Biochemist: This site mixes small nonpolar side chains and exposed loop backbone with scattered acidic groups, so a binder has to cover greasy surface without stranding the polar atoms beside it. The target is a CBS domain-containing protein from Aeromonas, possibly just one domain of it.

Target sequence: MRVAEMMSPAPIAVGVEDPLSQLSELLQSVTFHHFPVLAGGELVGVIKDTDIYRAMVLQGDTGAPLIASQIMTSHPITVGARMSVQSAANLMLSEGVSCLPVLDNAELIGIVTWKDMLKACVESDCFQG

Starting antibody Fv: VH: QVQLQESGPGLVAPSQSLSITCTVSGFSLSYYIVNWVRQPPGKGLEWLGMIKPNGSTNYNSALKSRLSISKDNSKSQVFLKMNSLHTDDTARYYCARLLHYNKFYWGQGTTVTVSS VL: DIVLTQSPASLSASVGETVTITCRASGNIYLLLAWYQQKQGKSPQLLVYYGSRLADGVPSRFSGSGSGTQYSLKINSLQPDDFGSYYCQHLSYQTTFGGGTKLEIK

Predicted starting complex, target first:
Amino acid sequence: MRVAEMMSPAPIAVGVEDPLSQLSELLQSVTFHHFPVLAGGELVGVIKDTDIYRAMVLQGDTGAPLIASQIMTSHPITVGARMSVQSAANLMLSEGVSCLPVLDNAELIGIVTWKDMLKACVESDCFQG
Amino acid sequence: QVQLQESGPGLVAPSQSLSITCTVSGFSLSYYIVNWVRQPPGKGLEWLGMIKPNGSTNYNSALKSRLSISKDNSKSQVFLKMNSLHTDDTARYYCARLLHYNKFYWGQGTTVTVSS
Amino acid sequence: DIVLTQSPASLSASVGETVTITCRASGNIYLLLAWYQQKQGKSPQLLVYYGSRLADGVPSRFSGSGSGTQYSLKINSLQPDDFGSYYCQHLSYQTTFGGGTKLEIK
């Protein structure tokens, strides 16, 4: 199975200047907790729900609003559409990341998460062996 | 260059079936969601359904019993089929590629008239 | 299913005026709302997504706002090219369009 077959296509992505208040509102609308960050259509980072919650705690005592580029993990680990799911899962484990943005020719086409890995495993009865 | 081109029958009789082909270029159907939308003359846009990279589909619940969306990745084609046509199904039919949630790249559409 | 109600259904305005079009959702859509412009005989074109983010190449005289169930598209200093139809759109498991607003020259 290749990553493109498992990924969540057309992910919710945010821009580098998007304010924390918009990010926190988006969290309420989705069932997953990772946002790719784009600058001019190029992937430049990833934001997790825990990054947003931490930023909300830190910002609460200041007047300056935080934006996505100040919250994100820069230079995220990515995978290609044709990478095997097993290699992607191993990469998540070895790098300690919970999601991998999926690229095709530098274009963001999807995101794969640890929940996607678990779902595929359950559907294939991988725990029976 | 991303392109989507719809091709349909033009005129179809009531109670028959509609088949429209969307031929795409500049992107892979294995990586992108394609949507179908129609617009009756002088009226608004109505979403019909979508097909995901893995081949799974979602449909407008009001039309689901009459709709089928399929694709052939190797031919770069997406197919819309609609059964049991009524004159109310007269519309311009569009296919559109979805990118980065809410960003559609539209074809030019094809007009289908359902009439005796 | 989410229902989008646009108002007004039609609007007449002059070049240079400012207009506002509204879209009300039947339930909370959490900023997952886009605005499209459609000129007669053309495919719809994206103006705004995520409630307020301008699509590439869209002039800054367009702005989107709102949250929850209430959203608005504002067009400042109308230009001749701005006349046409406008649609709000919500995407989740299904895609829903509002009924449209026809913006005509006065």

Structural biologist: The structures and effects discussed here all come from computer prediction, and none is measured. H: and L: mark the antibody's heavy and light chains, each numbered sequentially, while residues without a prefix belong to the target.

Biochemist: What happens with H:Leu99 to Lys in CDR-H3, together with L:Tyr30 to Lys in CDR-L1?

Structural biologist: The pair is predicted to be helpful and becomes the working design. L:Tyr30 rests against Gln28 and Ser29 on a target helix; lysine keeps that packing and adds a hydrogen bond to the Gln28 backbone. H:Lys99 only grazes Glu107, as the leucine does, though its charge may suit that acid. Neither swap can be credited alone.

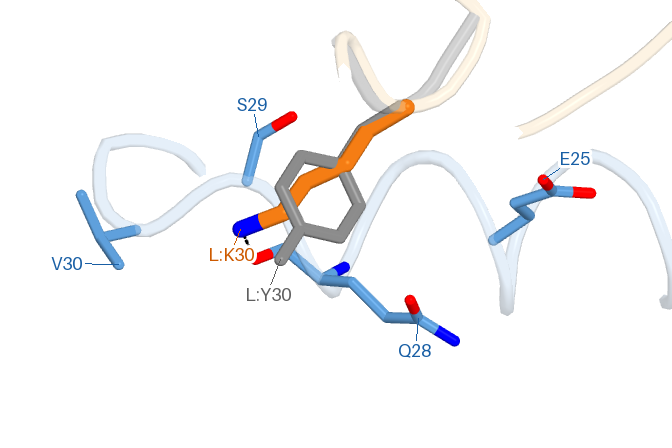
L:Tyr30 to Lys beside Glu25, Gln28 and Ser29, with the old side chain gray, the new one orange and target residues blue. These views use one predicted model apiece and draw its polar contacts as dashes; the text follows the consensus of the predictions, so the two can differ.

Biochemist: How about L:Tyr50 to Ala, in CDR-L2?

Structural biologist: It ranks far lower, so tyrosine stays. L:Tyr50 lies against Ile12 and Leu26, hydrogen-bonds to the Ala13 backbone, and uses its own backbone to bond with Gln22. The alanine design has no reliable placement on the target, presumably because a methyl group cannot replace a ring serving both nonpolar and polar partners.

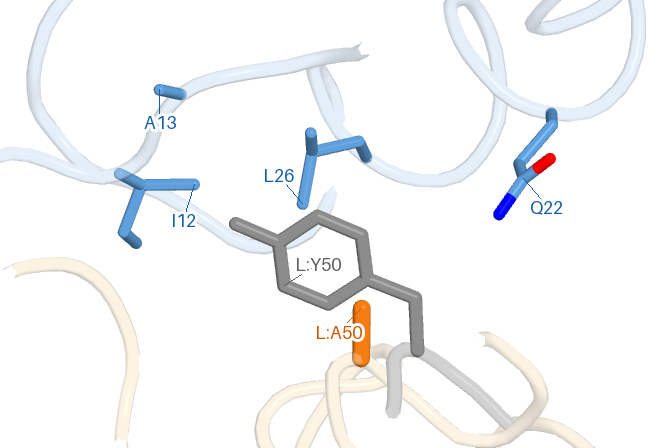
L:Tyr50 to Ala, with Ile12, Ala13, Gln22 and Leu26.

Biochemist: And L:Lys30 to His?

Structural biologist: This is expected to enhance affinity, and it joins the working design. The lysine's bond to the Gln28 backbone gives way to a hydrogen bond with Glu25, and the ring sits against Glu25 and Gln28. Nearby, L:Leu32 gains contact with Leu26. A compact polar ring may fit this helix face better than a flexible chain.

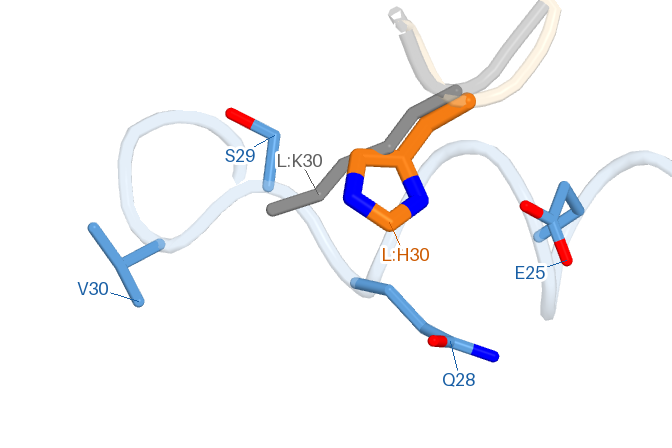
L:Lys30 to His, with Glu25, Gln28 and Ser29.

Biochemist: What about H:Leu98 to Thr with H:Asn102 to Val, both in CDR-H3?

Structural biologist: That design underperforms badly in silico and is dropped. H:Leu98 covers Ala10 in a target loop, which the shorter, more polar threonine hardly reaches. Position 102 has no lasting contact with either side chain, while H:Tyr101 trades Val14 for Ile12. Lost cover over Ala10 is a plausible cause, but the swaps come together.

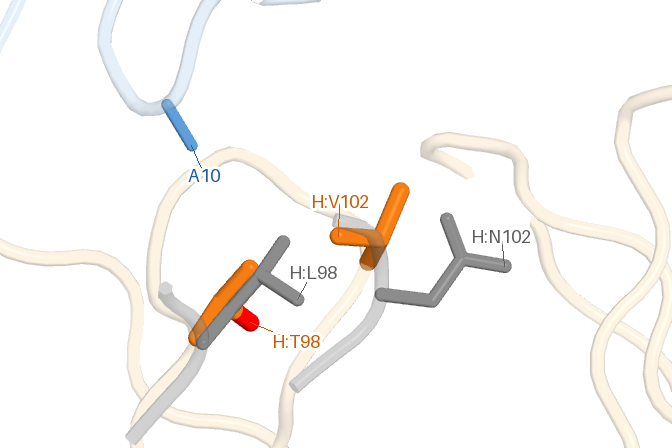
H:Leu98 to Thr and H:Asn102 to Val, with Ala10.

Biochemist: Take H:His100 to Leu, H:Lys103 to Met and L:Leu32 to Met.

Structural biologist: The combination is predicted to bind more weakly, so none is kept. H:His100 touches Leu38, whereas leucine there meets Pro11 and Leu108. L:Met32 contacts Ile12 in place of Leu26, and H:Met103, like the lysine, makes no steady contact. One set of nonpolar contacts replaces another, which doesn't reveal the responsible swap.

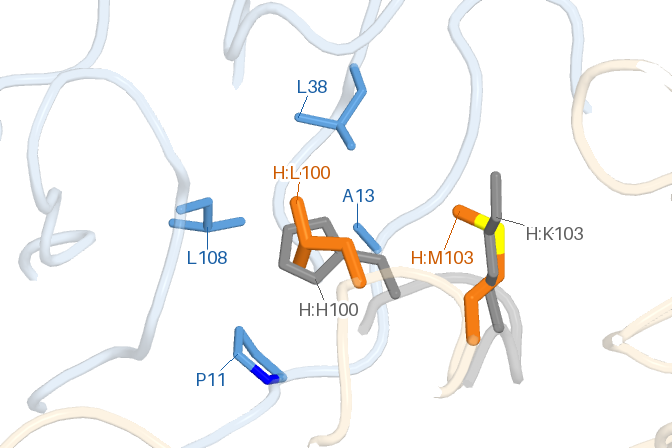
H:His100 to Leu and H:Lys103 to Met, with Pro11, Leu38 and Leu108.

Biochemist: And H:His100 to Leu with H:Asn102 to Val and L:Gln94 to Ile?

Structural biologist: This one ranks higher, and all three swaps enter the working design. H:Leu100 now reaches Pro11, Leu38 and Leu108, a nonpolar cluster that should welcome leucine. Neither position 102 nor CDR-L3 position 94 steadily touches the target before or after, but their neighbors change. H:Tyr101 leaves Ala13 and Val14 for Ile12 and forms a backbone-to-backbone hydrogen bond with Ala10, and L:Tyr93 bonds to the Pro9 backbone.

The credit belongs to the set. Still, H:Leu100 and H:Val102 are both tolerable here, which casts suspicion on their companions in the earlier designs.

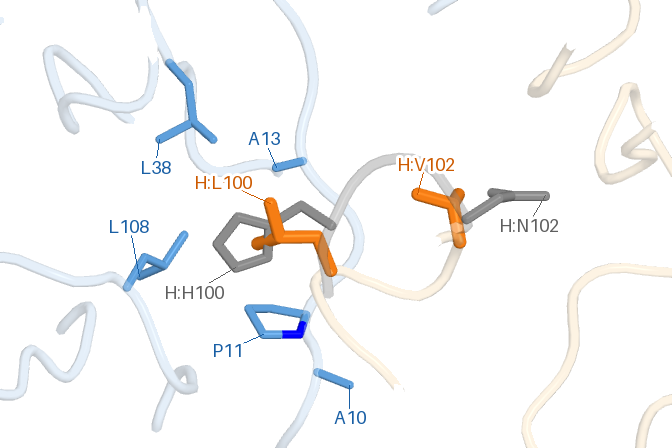
H:His100 to Leu and H:Asn102 to Val, with Ala10, Pro11, Leu38 and Leu108.

Biochemist: What do H:Tyr32 to Asn and L:Tyr93 to Gly do?

Structural biologist: They are predicted to be harmful, and both tyrosines stay. H:Tyr32, in CDR-H1, hydrogen-bonds to Glu107 and leans on Ile109; asparagine does neither. Glycine loses the bond from L:Tyr93 to the Pro9 backbone. H:Arg97 gains a salt bridge with Glu107, apparently too little to offset these losses and looser packing elsewhere.

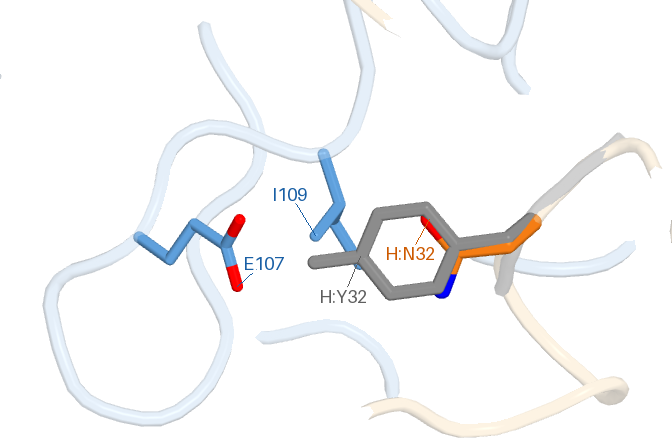
H:Tyr32 to Asn, with Glu107 and Ile109.

Biochemist: Suppose it is H:Tyr32 to Met, with H:Ile33 to Val.

Structural biologist: Affinity is expected to fall, so the working design stands. Methionine keeps neither of the tyrosine's contacts, while H:Val33 still meets Pro9 as isoleucine does. H:Phe27 and H:Arg97 pick up contacts around Glu107, but L:Tyr93 loses its bond. Both replacements at position 32 suggest that a ring tipped with a hydroxyl suits this spot, though neither is tested alone.

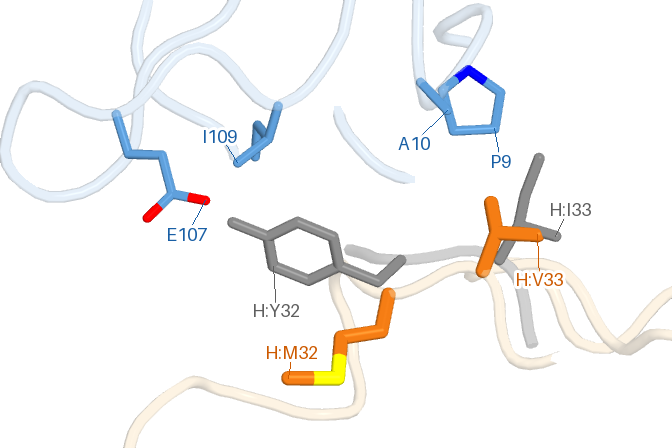
H:Tyr32 to Met and H:Ile33 to Val, with Pro9, Glu107 and Ile109.

Biochemist: What about L:Leu32 to Ile by itself?

Structural biologist: It underperforms in silico, and leucine is retained. L:Leu32 nestles against Leu26, whereas isoleucine only brushes Leu26 and Ile12. H:Leu100, L:Tyr50 and L:Tyr93 also lose contact with Leu108, Gln22 and Pro9, respectively. Since the two side chains are isomers, shape is the likely issue: isoleucine branches closer to the backbone.

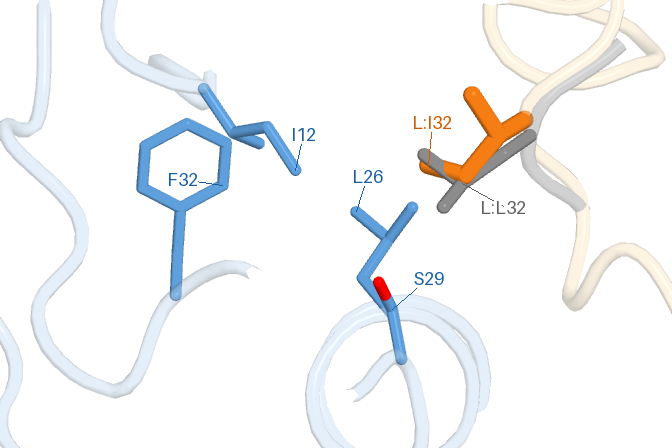
L:Leu32 to Ile, with Ile12, Leu26, Ser29 and Phe32.

Biochemist: And H:Asn54 to Arg, in CDR-H2?

Structural biologist: The design ranks lower and is set aside. Asparagine scarcely meets Glu5, while arginine lies against it and hydrogen-bonds to its backbone. That looks like a gain, so the contacts don't explain the result.

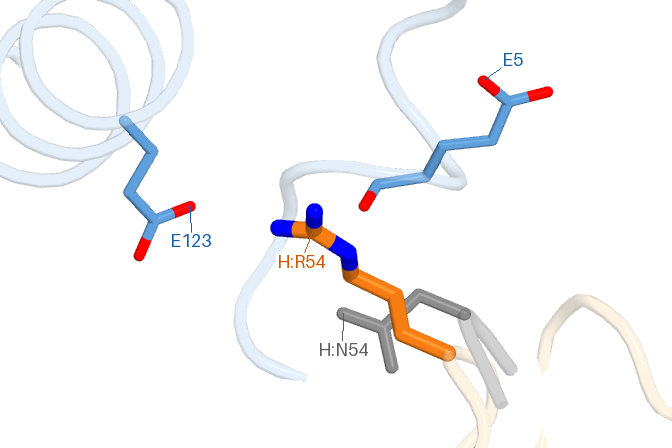
H:Asn54 to Arg, with Glu5 and Glu123.

Biochemist: How do L:Leu31 to Arg and L:Tyr50 to Glu fare?

Structural biologist: Weaker binding is predicted, and neither is adopted. The antibody shifts on the target. L:Leu31 packs against Gln22 and Glu25, but arginine instead forms a salt bridge with Asp18. L:Glu50 leaves the tyrosine's site for the backbone of Gly40 and Gly41. H:Leu98 loses Ala10, and H:Lys99 loses the salt bridge it makes with Glu107 in the working design. Charged groups seem poor substitutes for this packing.

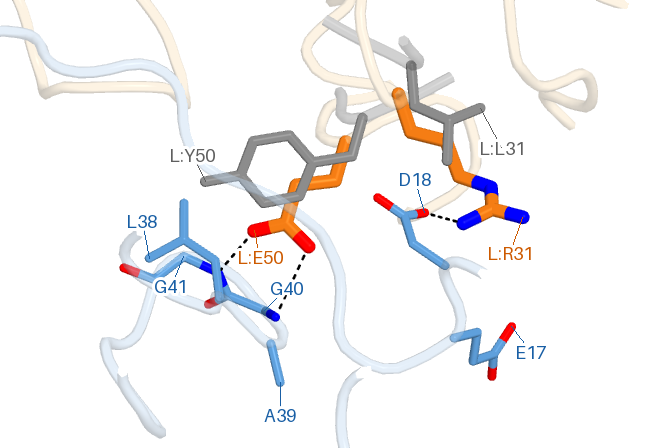
L:Leu31 to Arg and L:Tyr50 to Glu, with the old binder laid onto the new pose beside Asp18, Gly40 and Gly41.

Biochemist: What about H:Pro53 to Tyr?

Structural biologist: It is expected to reduce affinity sharply, so proline remains. H:Pro53 sits against Pro9. Tyrosine keeps that contact, adds Glu5 and hydrogen-bonds to the Met7 backbone, so the contacts don't account for the drop. Proline's rigidity may help shape CDR-H2.

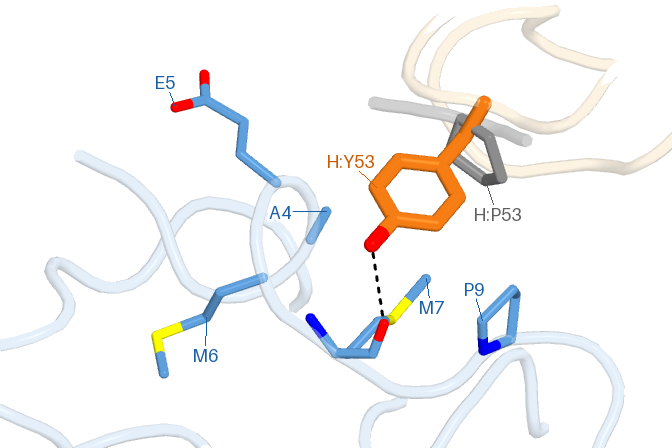
H:Pro53 to Tyr, with Glu5, Met7 and Pro9.

Biochemist: And L:His30 to Gln with L:Leu32 to Lys?

Structural biologist: This pair is predicted to be very harmful and is discarded. It removes the ring that bonds to Glu25 and the leucine that meets Leu26, and no dependable binding position emerges. A charge facing nonpolar Leu26 could be costly, but the swaps cannot be separated.

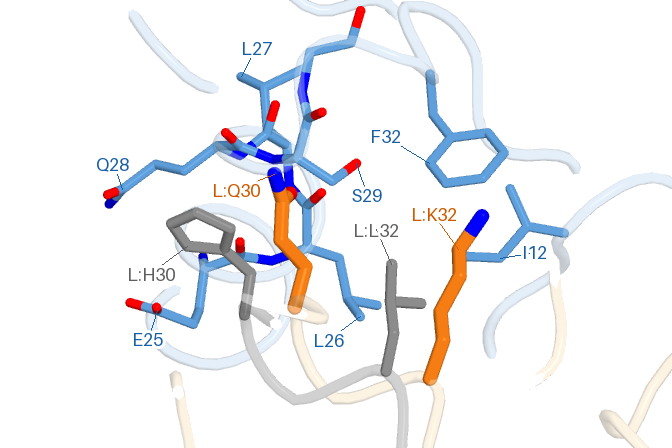
L:His30 to Gln and L:Leu32 to Lys, laid onto the earlier design's pose beside Glu25, Leu26, Gln28 and Ser29.

Biochemist: What of H:Tyr31 to Phe, H:Ile33 to Met and L:Tyr50 to Met?

Structural biologist: Together they rank lower, leaving the working design unchanged. H:Phe31 keeps the tyrosine's contacts with Ala4, Ala81, Asp104 and Ile109 and adds Arg82. H:Met33 still touches Pro9. L:Met50 holds Ile12 and Leu26 but loses Gln22 and the bond to the Ala13 backbone. That lost bond may matter, although no swap is isolated.

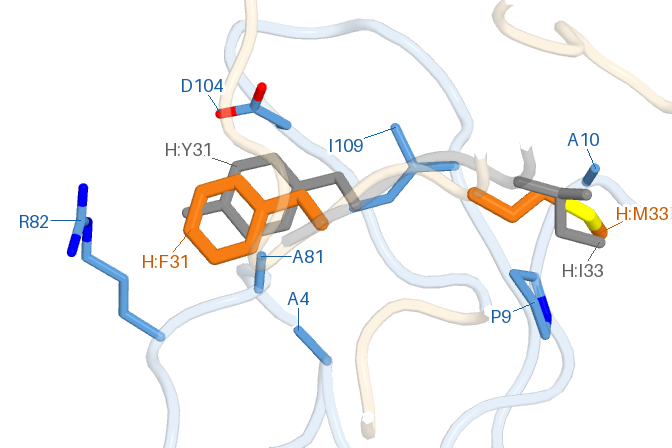
H:Tyr31 to Phe and H:Ile33 to Met, with Ala4, Pro9, Ala81, Arg82, Asp104 and Ile109.

Biochemist: Which design comes out best overall?

Structural biologist: The one carrying H:Leu99 to Lys, H:His100 to Leu, H:Asn102 to Val, L:Tyr30 to His and L:Gln94 to Ile. It ranks far higher than the start, with a confidently predicted interface.

Its sequence: VH: QVQLQESGPGLVAPSQSLSITCTVSGFSLSYYIVNWVRQPPGKGLEWLGMIKPNGSTNYNSALKSRLSISKDNSKSQVFLKMNSLHTDDTARYYCARLKLYVKFYWGQGTTVTVSS VL: DIVLTQSPASLSASVGETVTITCRASGNIHLLLAWYQQKQGKSPQLLVYYGSRLADGVPSRFSGSGSGTQYSLKINSLQPDDFGSYYCQHLSYITTFGGGTKLEIK

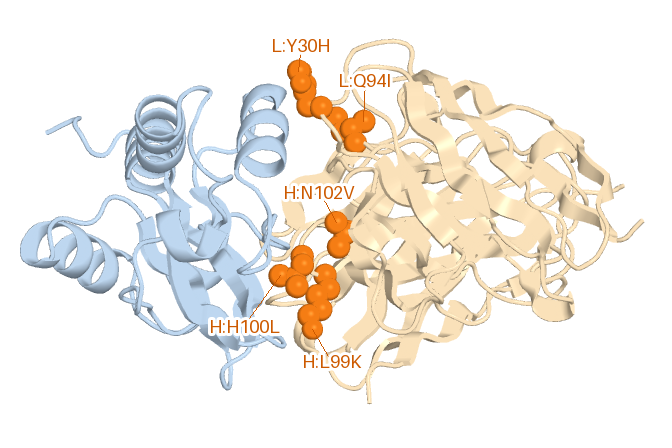
The whole complex, with the target pale blue, the binder pale orange and side chains that differ from the start as orange spheres.

Biochemist: So what does this target want from a binder?

Structural biologist: The predictions favor well-fitted nonpolar side chains: H:Ile33 and H:Pro53 on Pro9, H:Leu98 on Ala10, H:Leu100 among Pro11, Leu38 and Leu108, and L:Leu31 and L:Leu32 along the helix bearing Leu26. They favor tyrosines at H:31, H:32, H:101, L:50 and L:93, which supply packing, hydrogen bonds or both, often to exposed loop backbone. The acids find polar partners in the best design, with L:His30 at Glu25, H:Lys99 at Glu107 and L:Arg53 at Asp18.

They argue against shrinking L:Tyr50 or H:Leu98, replacing H:Tyr32, altering the shape of L:Leu32, putting charges on the light chain's nonpolar contacts, and enlarging H:Pro53 or H:Asn54, even when doing so adds contacts.